# Mutating an antibody Fv against human PPT2

Target, lysosomal thioesterase PPT2: SYKPVIVVHGLFDSSYSFRHLLEYINETHPGTVVTVLDLFDGRESLRPLWEQVQGFREAVVPIMAKAPQGVHLICYSQGGLVCRALLSVMDDHNVDSFISLSSPQMGQYGDTDYLKWLFPTSMRSNLYRICYSPWGQEFSICNYWHDPHHDDLYLNASSFLALINGERDHPNATVWRKNFLRVGHLVLIGGPDDGVITPWQSSFFGFYDANETVLEMEEQLVYLRDSFGLKTLLARGAIVRCPMAGISHTAWHSNRTLYETCIEPWLS

Starting Fv, numbered sequentially along each chain: VH: QVQLVQSGAEVKKPGSSVKVSCKASGGTFSNYAISWVRQAPGQGLEYLGYIIPEYGTANYNEKFKGRVTITADKSTSTAYMELSSLRSEDTAVYYCARGSKWYDSTPYYMDVWGQGTMVTVSS VL: DVVMTQSPLSLPVTLGQPASISCRSSQSLVHSDGNTYLYWFQQRPGQSPRRLIYKVSNRDSGVPDRFSGSGSGTDFTLKISRVEAEDVGVYYCMQGTYWPPTFGQGTKLEIK

Predicted structure:
């Protein structure tokens, strides 16, 4: 039978958003146990990402314990960062496929309706003043804000992304890398019509240089230094990239073609 | 500089399928989007879909979803577009076009075009 | 789908005179990355389309400097400062900001 699937939602989201994904899994992999974690819903998704990681960790432990053959993770948007941190902090995870569904893995540098709602007068060019403060780091959206024009502030102030990427020293970095490398496959999904993740290539570990030119994963320092295992995973053949145009941010989990092409093959 | 060379003209009956090839030479192929566009006689341009050969990922204009399949063979630098359940209104010149690299921008815009393949659907 | 509307659809021009083609989109073409993915293509009689302008105002390599693109948001213009005989053909605008890419109806440029 099929391995259990654990689903982790994104910013301002809930378990209901995944009803179509659940239908697709049931059709192609009947009998699969799918758990959509109902934690940090709505405004609670603004809590610091380390707090969310701790809560999700507690929820996944019993699921993984009941499935010694392994589980799969499908993690959407902000949820993909939560999941990557989970894989780093859990020395006993048994995740086969980590499916990252349009997640800002290298960070976010784009104006969104959520940012305007939260910080009404801010723009991407000045949000570093808020996000790279201790107060700003208490909001999840700032935990992965990555201003390419203030990289020194990012490296110094980020309480989450710079740490899980190995961009700032942390005593657990070696252990986190070891744990993350236990994953069977890293499946990266995203595309240019997403409309929210900026640059959209962040979903593939690409990001802006200081001139806002996108450098791909293999050009990133964190890849070249293999800070958290990307180079090792790629060399092992464990990284799957599945870029797809024509899908908006809220449609990744409700598009049948995307599911069949990018998700279904990895739900053994 | 890259060139795109398409297969020759085809005459088909309604209800059948056609598969048009697009071979790239003189440049890199696999990490670029390869788009397909058609033009009915005397009409404008209509986008069908694309493929990124490196990853085998394709997407289609909803108007043609279910009838169009776009594939690629990286070893021969060739993309294919297959259109099934042909109707008389599918009579058109079919073009392939190369876009930018997938990671630079949107994969479906077109800087280099093939010569076109006339497909005529008649009973 | 984003509707692209060109005007005029037919443009007779005297050799050596300027020409101007308008293109309007049903919604803003500004992408979340700040770029505007608006393109102009030329199709000479019996030939494949050729890209002239990308991202509103950037000429492709080998395109004469008498061609220029401008505009923002929803309104865009292609100008030819002095029309030459080889400029005869149909000109299309296209947007690439939103899926699927969509084309204008075309503007047929003719020498009168």
């Amino acid at each position: 039978s099929y391995k259990p699937v654990i689903v982790v939602h994104g910013l301002f989201d809930s378990s209901y958003s995944f009803r179509h994904l659940l239908e697709y899994i049931n059709e192609t992999h009947p009998g699969t146990v799918v758990t959509v974690l109902d934690l940090f819903d709505g405004r609670e998704s603004l809590r610091p990402l380390w707090e969310q990681v701790q809560g999700f960790r507690e929820a996944v432990v019993p699921i993984m314990a009941k499935a010694p053959q392994g589980v799969h993770l499908i993690c959407y948007s902000q949820g993909g960062l939560v999941c990557r941190a989970l894989l780093s902090v859990m020395d006993d995870h048994n995740v086969d496929s980590f499916i990252s569904l349009s997640s800002p893995q290298m960070g976010q540098y784009g104006d969104t309706d959520y940012l305007k709602w939260l910080f009404p007068t801010s723009m991407r060019s000045n949000l570093y003043r808020i996000c790279y403060s201790p107060w700003g780091q208490e909001f999840s959206i700032c935990n992965y804000w990555h201003d390419p024009h203030h990289d020194d502030l990012y490296l110094n102030a980020s309480s989450f992304l710079a740490l899980i990427n190995g961009e700032r020293d942390h005593p657990n970095a070696t252990v986190w890398r070891k744990n993350f490398l236990r994953v069977g496959h890293l499946v990266l999904i995203g595309g240019p019509d997403d409309g929210v993740i900026t640059p959209w290539q962040s979903s593939f570990f690409g990001f802006y240089d200081a001139n806002e030119t996108v450098l791909e994963m293999e050009e990133q320092l964190v890849y070249l230094r293999d800070s958290f295992g990307l180079k090792t995973l790629l060399a092992r053949g464990a990284i799957v990239r599945c870029p797809m145009a024509g899908i908006s941010h809220t449609a990744w989990h409700s598009n049948r073609t995307l599911y069949e092409t990018c998700i279904e093959p990895w739900l053994s | 500089q890259v060139q795109l060379v398409q297969s020759g003209a085809e005459v088909k009956k309604p209800g059948s399928s056609v598969k048009v090839s697009c071979k790239a030479s003189g440049g890199t192929f696999s990490n670029y989007a390869i788009s397909w566009v058609r033009q009915a006689p005397g009409q404008g341009l209509e986008y069908l879909g694309y493929i990124i050969p490196e990853y085998g990922t394709a997407n289609y204009n909803e108007k043609f979803k279910g009838r169009v399949t776009i594939t690629a063979d990286k070893s021969t630098s060739t993309a294919y577009m297959e259109l099934s359940s042909l109707r008389s209104e599918d009579t058109a010149v079919y073009y392939c076009a190369r876009g930018s690299k997938w990671y630079d921008s949107t994969p479906y815009y077109m800087d280099v075009w093939g010569q076109g393949t006339m497909v005529t659907v008649s009973s | 789908d984003v509707v692209m509307t060109q005007s005029p659809l037919s443009l007779p021009v005297t050799l050596g005179q300027p020409a101007s083609i308008s293109c309007r989109s049903s919604q803003s073409l500004v992408h979340s990355d700040g770029n505007t993915y608006l393109y102009w293509f030329q199709q000479r009689p019996g030939q494949s389309p050729r890209r002239l302008i990308y991202k509103v105002s950037n000429r492709d390599s080998g395109v004469p400097d008498r061609f220029s693109g401008s505009g923002s948001g929803t309104d865009f213009t292609l100008k030819i400062s002095r029309v030459e005989a080889e400029d005869v053909g149909v000109y299309y605008c296209m947007q690439g900001t939103y899926w699927p890419p969509t084309f204008g109806q075309g503007t047929k440029l003719e020498i009168k």

Every structure and every effect on binding described here is a computed prediction, not a measurement.

## Mutant 1: heavy S to R at position 100, K to S at 101, Y to F at 103

In CDR-H3, heavy S100 and K101 have no steady target contact, while heavy Y103 packs against target E216 and hydrogen-bonds through its backbone to target Q201. The modelled interface probably deteriorates, so the starting Fv remains the working design. The mutant cannot be placed reliably, which leaves the cause open.

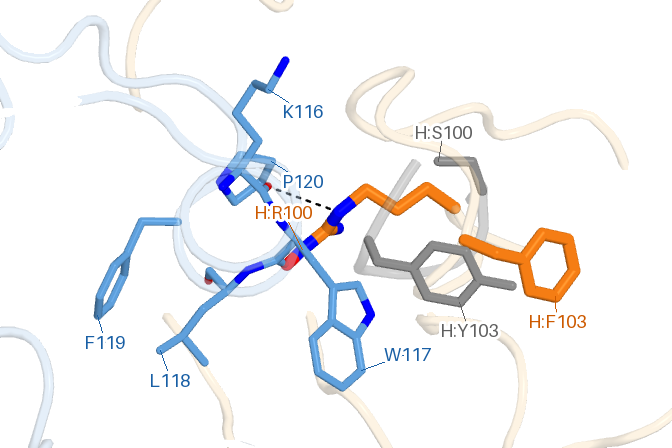
Heavy Y to F at 103 and S to R at 100, with the old binder overlaid on the new pose, showing old side chains in gray, new ones in orange and target K116 to P120 in blue. These views use one predicted model apiece and draw its polar contacts as dashes; the description keeps to bonds found in a majority of the models.

## Mutant 2: heavy Y to F at position 103, D to G at 104

Heavy Y103, beside target Q201 and E216, loses its hydroxyl, and heavy D104, which grazes Q201, loses its side chain. The modelled interface deteriorates, and both mutations are dropped. Heavy F103 still packs against target Q201, F204 and E216, and G104 makes no lasting contact. Glycine may loosen the loop, though its effect is not isolated.

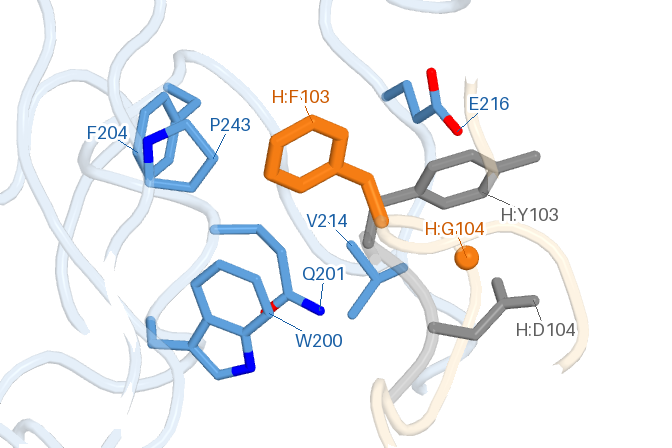
Heavy Y to F at 103 and D to G at 104, with target Q201, F204 and E216.

## Mutant 3: heavy A to S at position 58, Y to F at 103

The same mutation of heavy Y103 now accompanies one at heavy A58, a CDR-H2 residue that brushes target M244. This pair improves the modelled interface and gives the new working design.

Heavy S58 stays peripheral. Heavy F103 keeps the backbone bond to target Q201 and lies against Q201, V214, L215 and E216, although heavy T57 and Y108 lose their packing with target C242 and A245, respectively. A less polar ring may settle better against this strand, but neither mutation is tested alone.

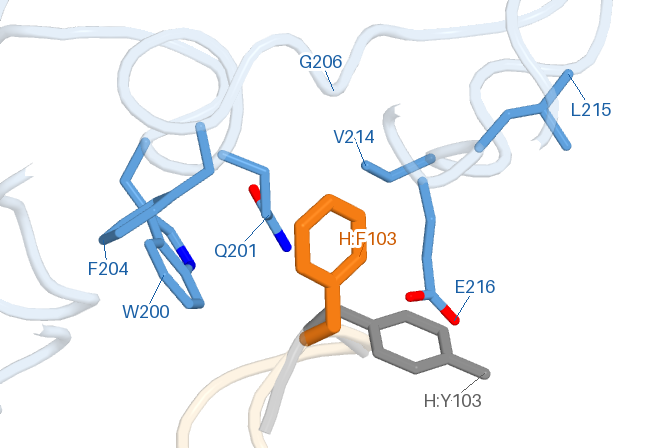
Heavy Y to F at 103, with target Q201, V214, L215 and E216.

## Mutant 4: heavy S to H at position 105

Heavy S105 only skims target W200 and Q201. With histidine the modelled interface is essentially unchanged, and serine stays. Heavy H105 finds no steady partner, suggesting that the larger side chain goes unused. Heavy T57 regains target C242, while heavy I52 and P107 lose their packing with target P243 and P192.

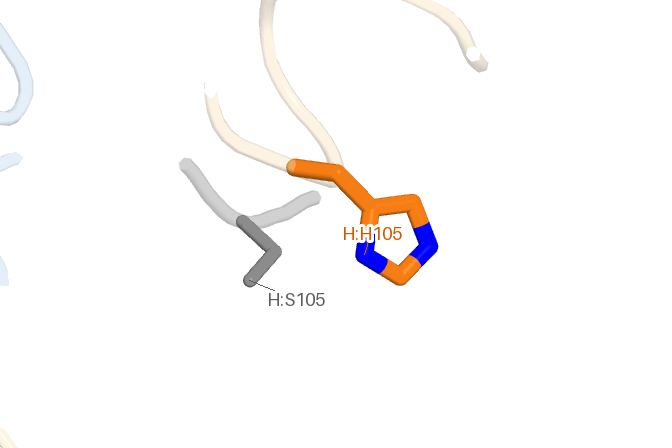
Heavy S to H at 105, with no target residue close enough to draw.

## Mutant 5: heavy S to A at position 58, light S to T at 32

Heavy S58 grazes target M244, and light S32 in CDR-L1 rests on target G195. The modelled interface holds about level, so neither mutation is kept. Heavy A58 makes only marginal contact. Light T32 hydrogen-bonds to target T198, but light H31 loses its bond to the target P192 backbone, and the two changes may cancel.

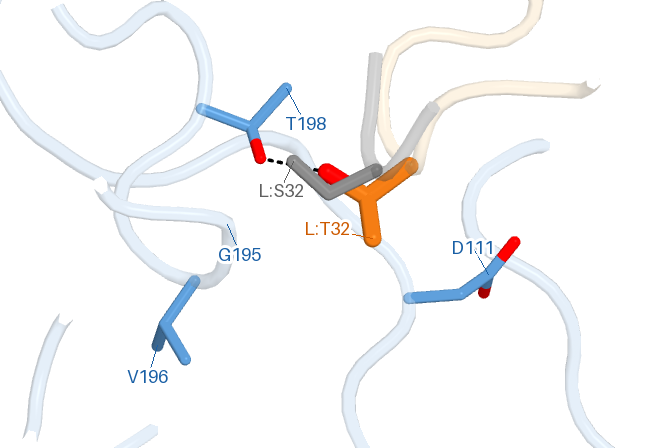
Light S to T at 32, with target D111, G195, V196 and T198.

## Mutant 6: heavy E to D at position 54, S to A at 58

Heavy E54 has no stable partner, and heavy S58 lies at the fringe of target M244. The modelled interface comes out much the same, and the working design stands.

Neither new residue engages the target, which may explain the indifference. Elsewhere, heavy N59 gains packing with target A245, and the backbones of heavy S105 and light W99 bond to target W200 and D193, while heavy T57 stops packing against target P243.

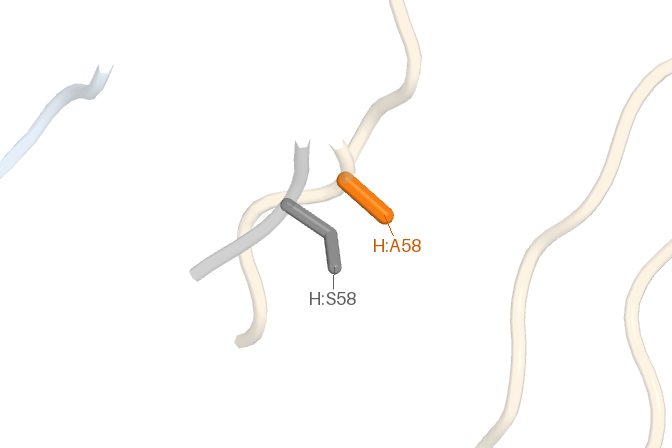
Heavy S to A at 58, with no target residue within drawing distance.

## Mutant 7: light H to R at position 31, S to F at 32

Light H31 hydrogen-bonds to the backbone of target P192, and light S32 sits against target G195. The modelled interface deteriorates sharply, and the pair is discarded. No dependable pose emerges. Two bulkier neighbours together may crowd this target loop, but there are no contacts to confirm it.

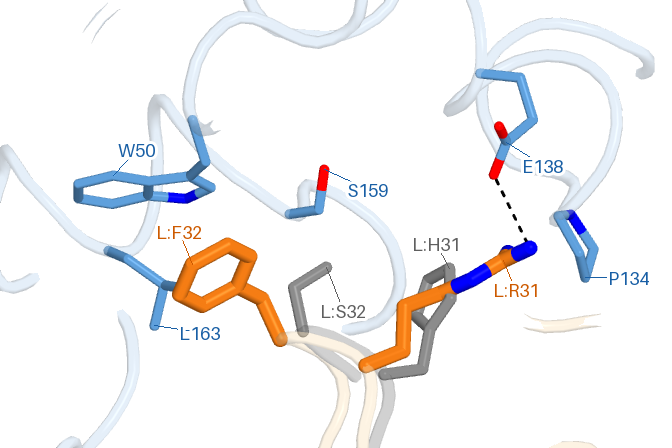
Light H to R at 31 and S to F at 32, with the old binder overlaid on the new pose near target W50, P134 and E138.

## Mutant 8: heavy Y to I at position 50, Y to W at 55

In CDR-H2, heavy Y50 packs against target A245 and hydrogen-bonds to its backbone, while heavy Y55 lies on target R241 and P243. The modelled interface improves greatly, and this becomes the working design.

Heavy I50 keeps the packing without the hydrogen bond, and W55 covers the same residues as tyrosine did. Heavy N59 gains a bond to the target G246 backbone, and light S32 pairs backbone to backbone with target D111, while light H31 loses its bond to target P192. The smaller isoleucine may let the Fv seat better, though this mutant cannot separate the two mutations.

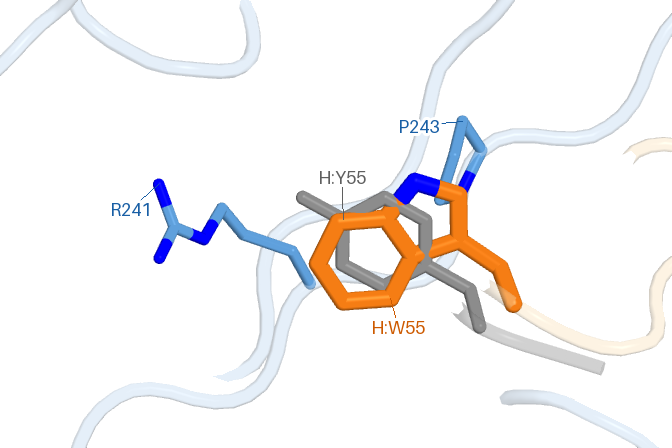
Heavy Y to W at 55, with target R241 and P243.

## Mutant 9: heavy A to Y at position 33, light S to Y at 32

Heavy A33 in CDR-H1 makes no steady contact, whereas light S32 bonds to target D111 and T198. The two tyrosines leave the modelled interface about where it was and are not adopted.

Heavy Y33 reaches target P192 and A245. Light Y32 lies along target G195 to T198, bonding to the backbones of G195 and I197. However, the serine's bonds disappear, as do the contacts of light D33 with target R124 and light W99 with target D193. The gains plausibly just offset the losses.

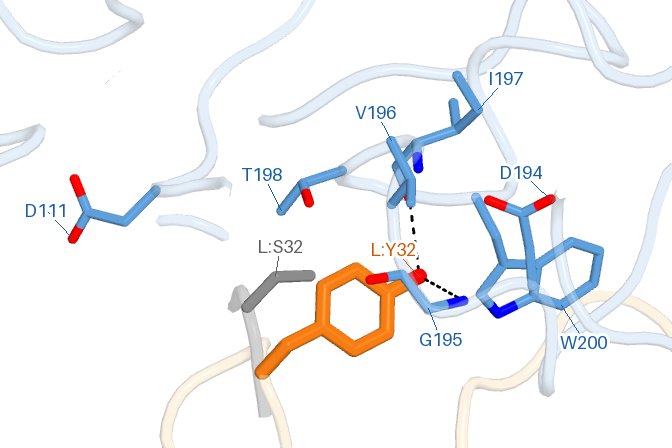
Light S to Y at 32, with target D111 and G195 to T198.

## Mutant 10: heavy I to Y at position 50, S to A at 58, light P to R at 101

Heavy I50 packs against target A245, heavy S58 brushes target M244 and T257, and light P101 has no regular target contact. A large deterioration of the modelled interface follows, and nothing is carried forward. With no trustworthy pose, the cause is uncertain. One possibility is that the proline shapes CDR-L3, which presents light W99 to the target.

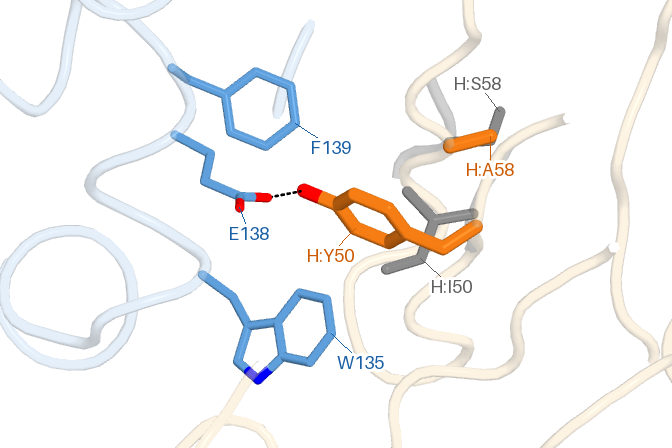
Heavy I to Y at 50 and S to A at 58, with the old binder overlaid on the new pose near target W135, E138 and F139.

## Mutant 11: heavy S to M at position 58, F to D at 103

Heavy S58 is marginal, while heavy F103 lies against target Q201 and V214 to E216. The modelled interface deteriorates severely, and the working design is retained. The mutant has no reliable placement. Aspartate would remove the ring's packing and bring a negative charge near target E216, although the longer methionine could also contribute.

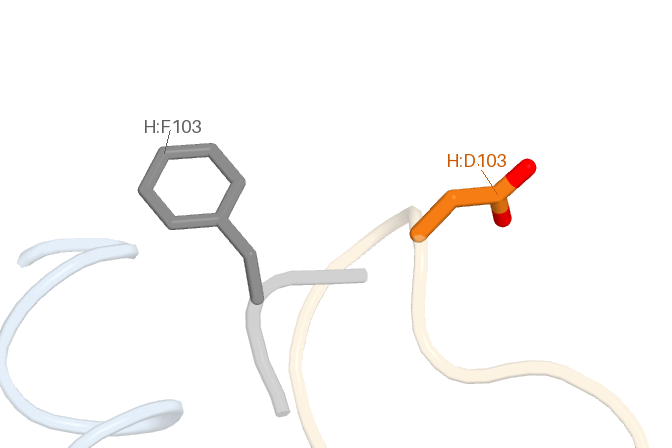
Heavy F to D at 103, with the old binder overlaid on the new pose and no target residue close enough to draw.

## Mutant 12: heavy I to Y at position 50, W to Y at 55, light H to R at 31

Heavy I50 meets target A245, heavy W55 covers target R241 and P243, and light H31 now only grazes target P192. The modelled interface is roughly unchanged, so the mutations are set aside.

Both tyrosines resume their earlier contacts, and heavy N59 loses its bond to target G246. Light R31 bonds to the target P192 backbone and forms a salt bridge with target D193. Since the tyrosines undo mutant 8, arginine appears to compensate, which also argues against it being the sole cause of the decline in mutant 7.

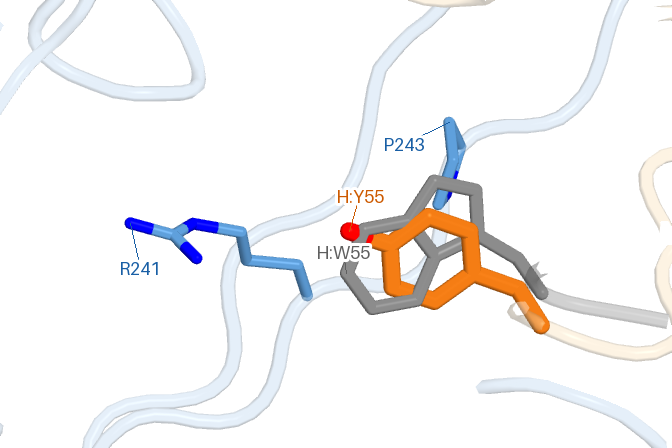
Heavy W to Y at 55, with target R241 and P243.

## Mutant 13: heavy W to Y at position 55

Only heavy W55, lying on target R241 and P243, changes here. The modelled interface neither improves nor deteriorates appreciably, and tryptophan stays. Tyrosine touches the same residues, so either ring seems sufficient. This points to heavy I50 as the main source of the gain in mutant 8.

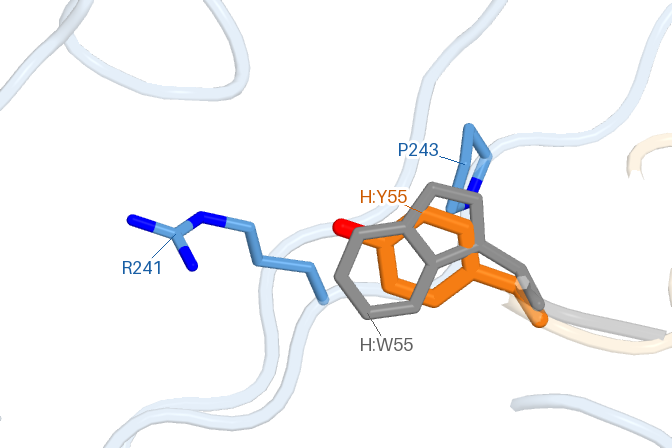
Heavy W to Y at 55, beside target R241 and P243.

## Mutant 14: heavy A to Y at position 33, W to Y at 55, light Y to K at 98

Heavy A33 and light Y98 lack steady contacts, and heavy W55 rests on target R241 and P243. The modelled interface improves, and all three mutations enter the working design.

Heavy Y33 packs against target P192, heavy Y55 preserves the existing contacts, and light K98 finds no lasting partner. Heavy T57, N59 and W102 add packing with target T261, M244 and R241, respectively. The new ring against proline is a plausible contributor, but it brings no net gain alongside light Y32 in mutant 9, and an indirect effect of lysine remains possible.

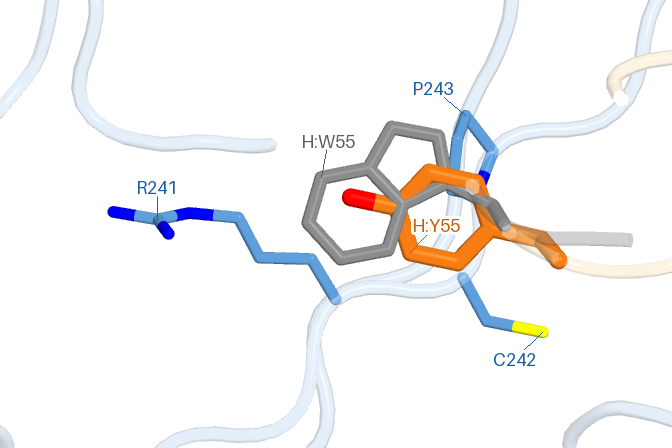
Heavy W to Y at 55, with target R241, C242 and P243.

## The final design and what PPT2 favors

Mutant 14 is the best overall, with a modelled interface greatly improved over the start. It carries heavy Y33, I50, S58 and F103, and light K98.

Final sequence: VH: QVQLVQSGAEVKKPGSSVKVSCKASGGTFSNYYISWVRQAPGQGLEYLGIIIPEYGTSNYNEKFKGRVTITADKSTSTAYMELSSLRSEDTAVYYCARGSKWFDSTPYYMDVWGQGTMVTVSS VL: DVVMTQSPLSLPVTLGQPASISCRSSQSLVHSDGNTYLYWFQQRPGQSPRRLIYKVSNRDSGVPDRFSGSGSGTDFTLKISRVEAEDVGVYYCMQGTKWPPTFGQGTKLEIK

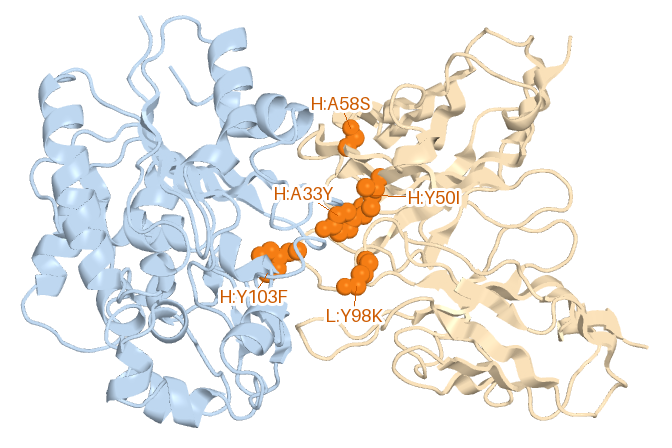
The whole final complex, with the target pale blue, the binder pale orange and side chains that differ from the start as orange spheres.

The predictions favor aromatic packing from the heavy chain: W102 against target W200, F204, R241 and P243, F103 against target Q201, V214 and E216, and tyrosine or tryptophan at 55 over target R241 and P243. Along target P243 to G246, they favor a compact hydrophobic isoleucine at heavy 50, with polar heavy T57 and N59 bonding to the backbone.

Target P192 accepts the rings of heavy Y33 and P107, and target D193 is met by heavy Y108 and light W99. A small serine suffices at light 32, bonding to target D111 and T198.

The predictions disfavor several combinations: aspartate at heavy 103 with methionine at 58, arginine and phenylalanine together at light 31 and 32, and the mutation sets that put glycine at heavy 104 or remove light P101. They also give little reason to add contacts that displace existing ones.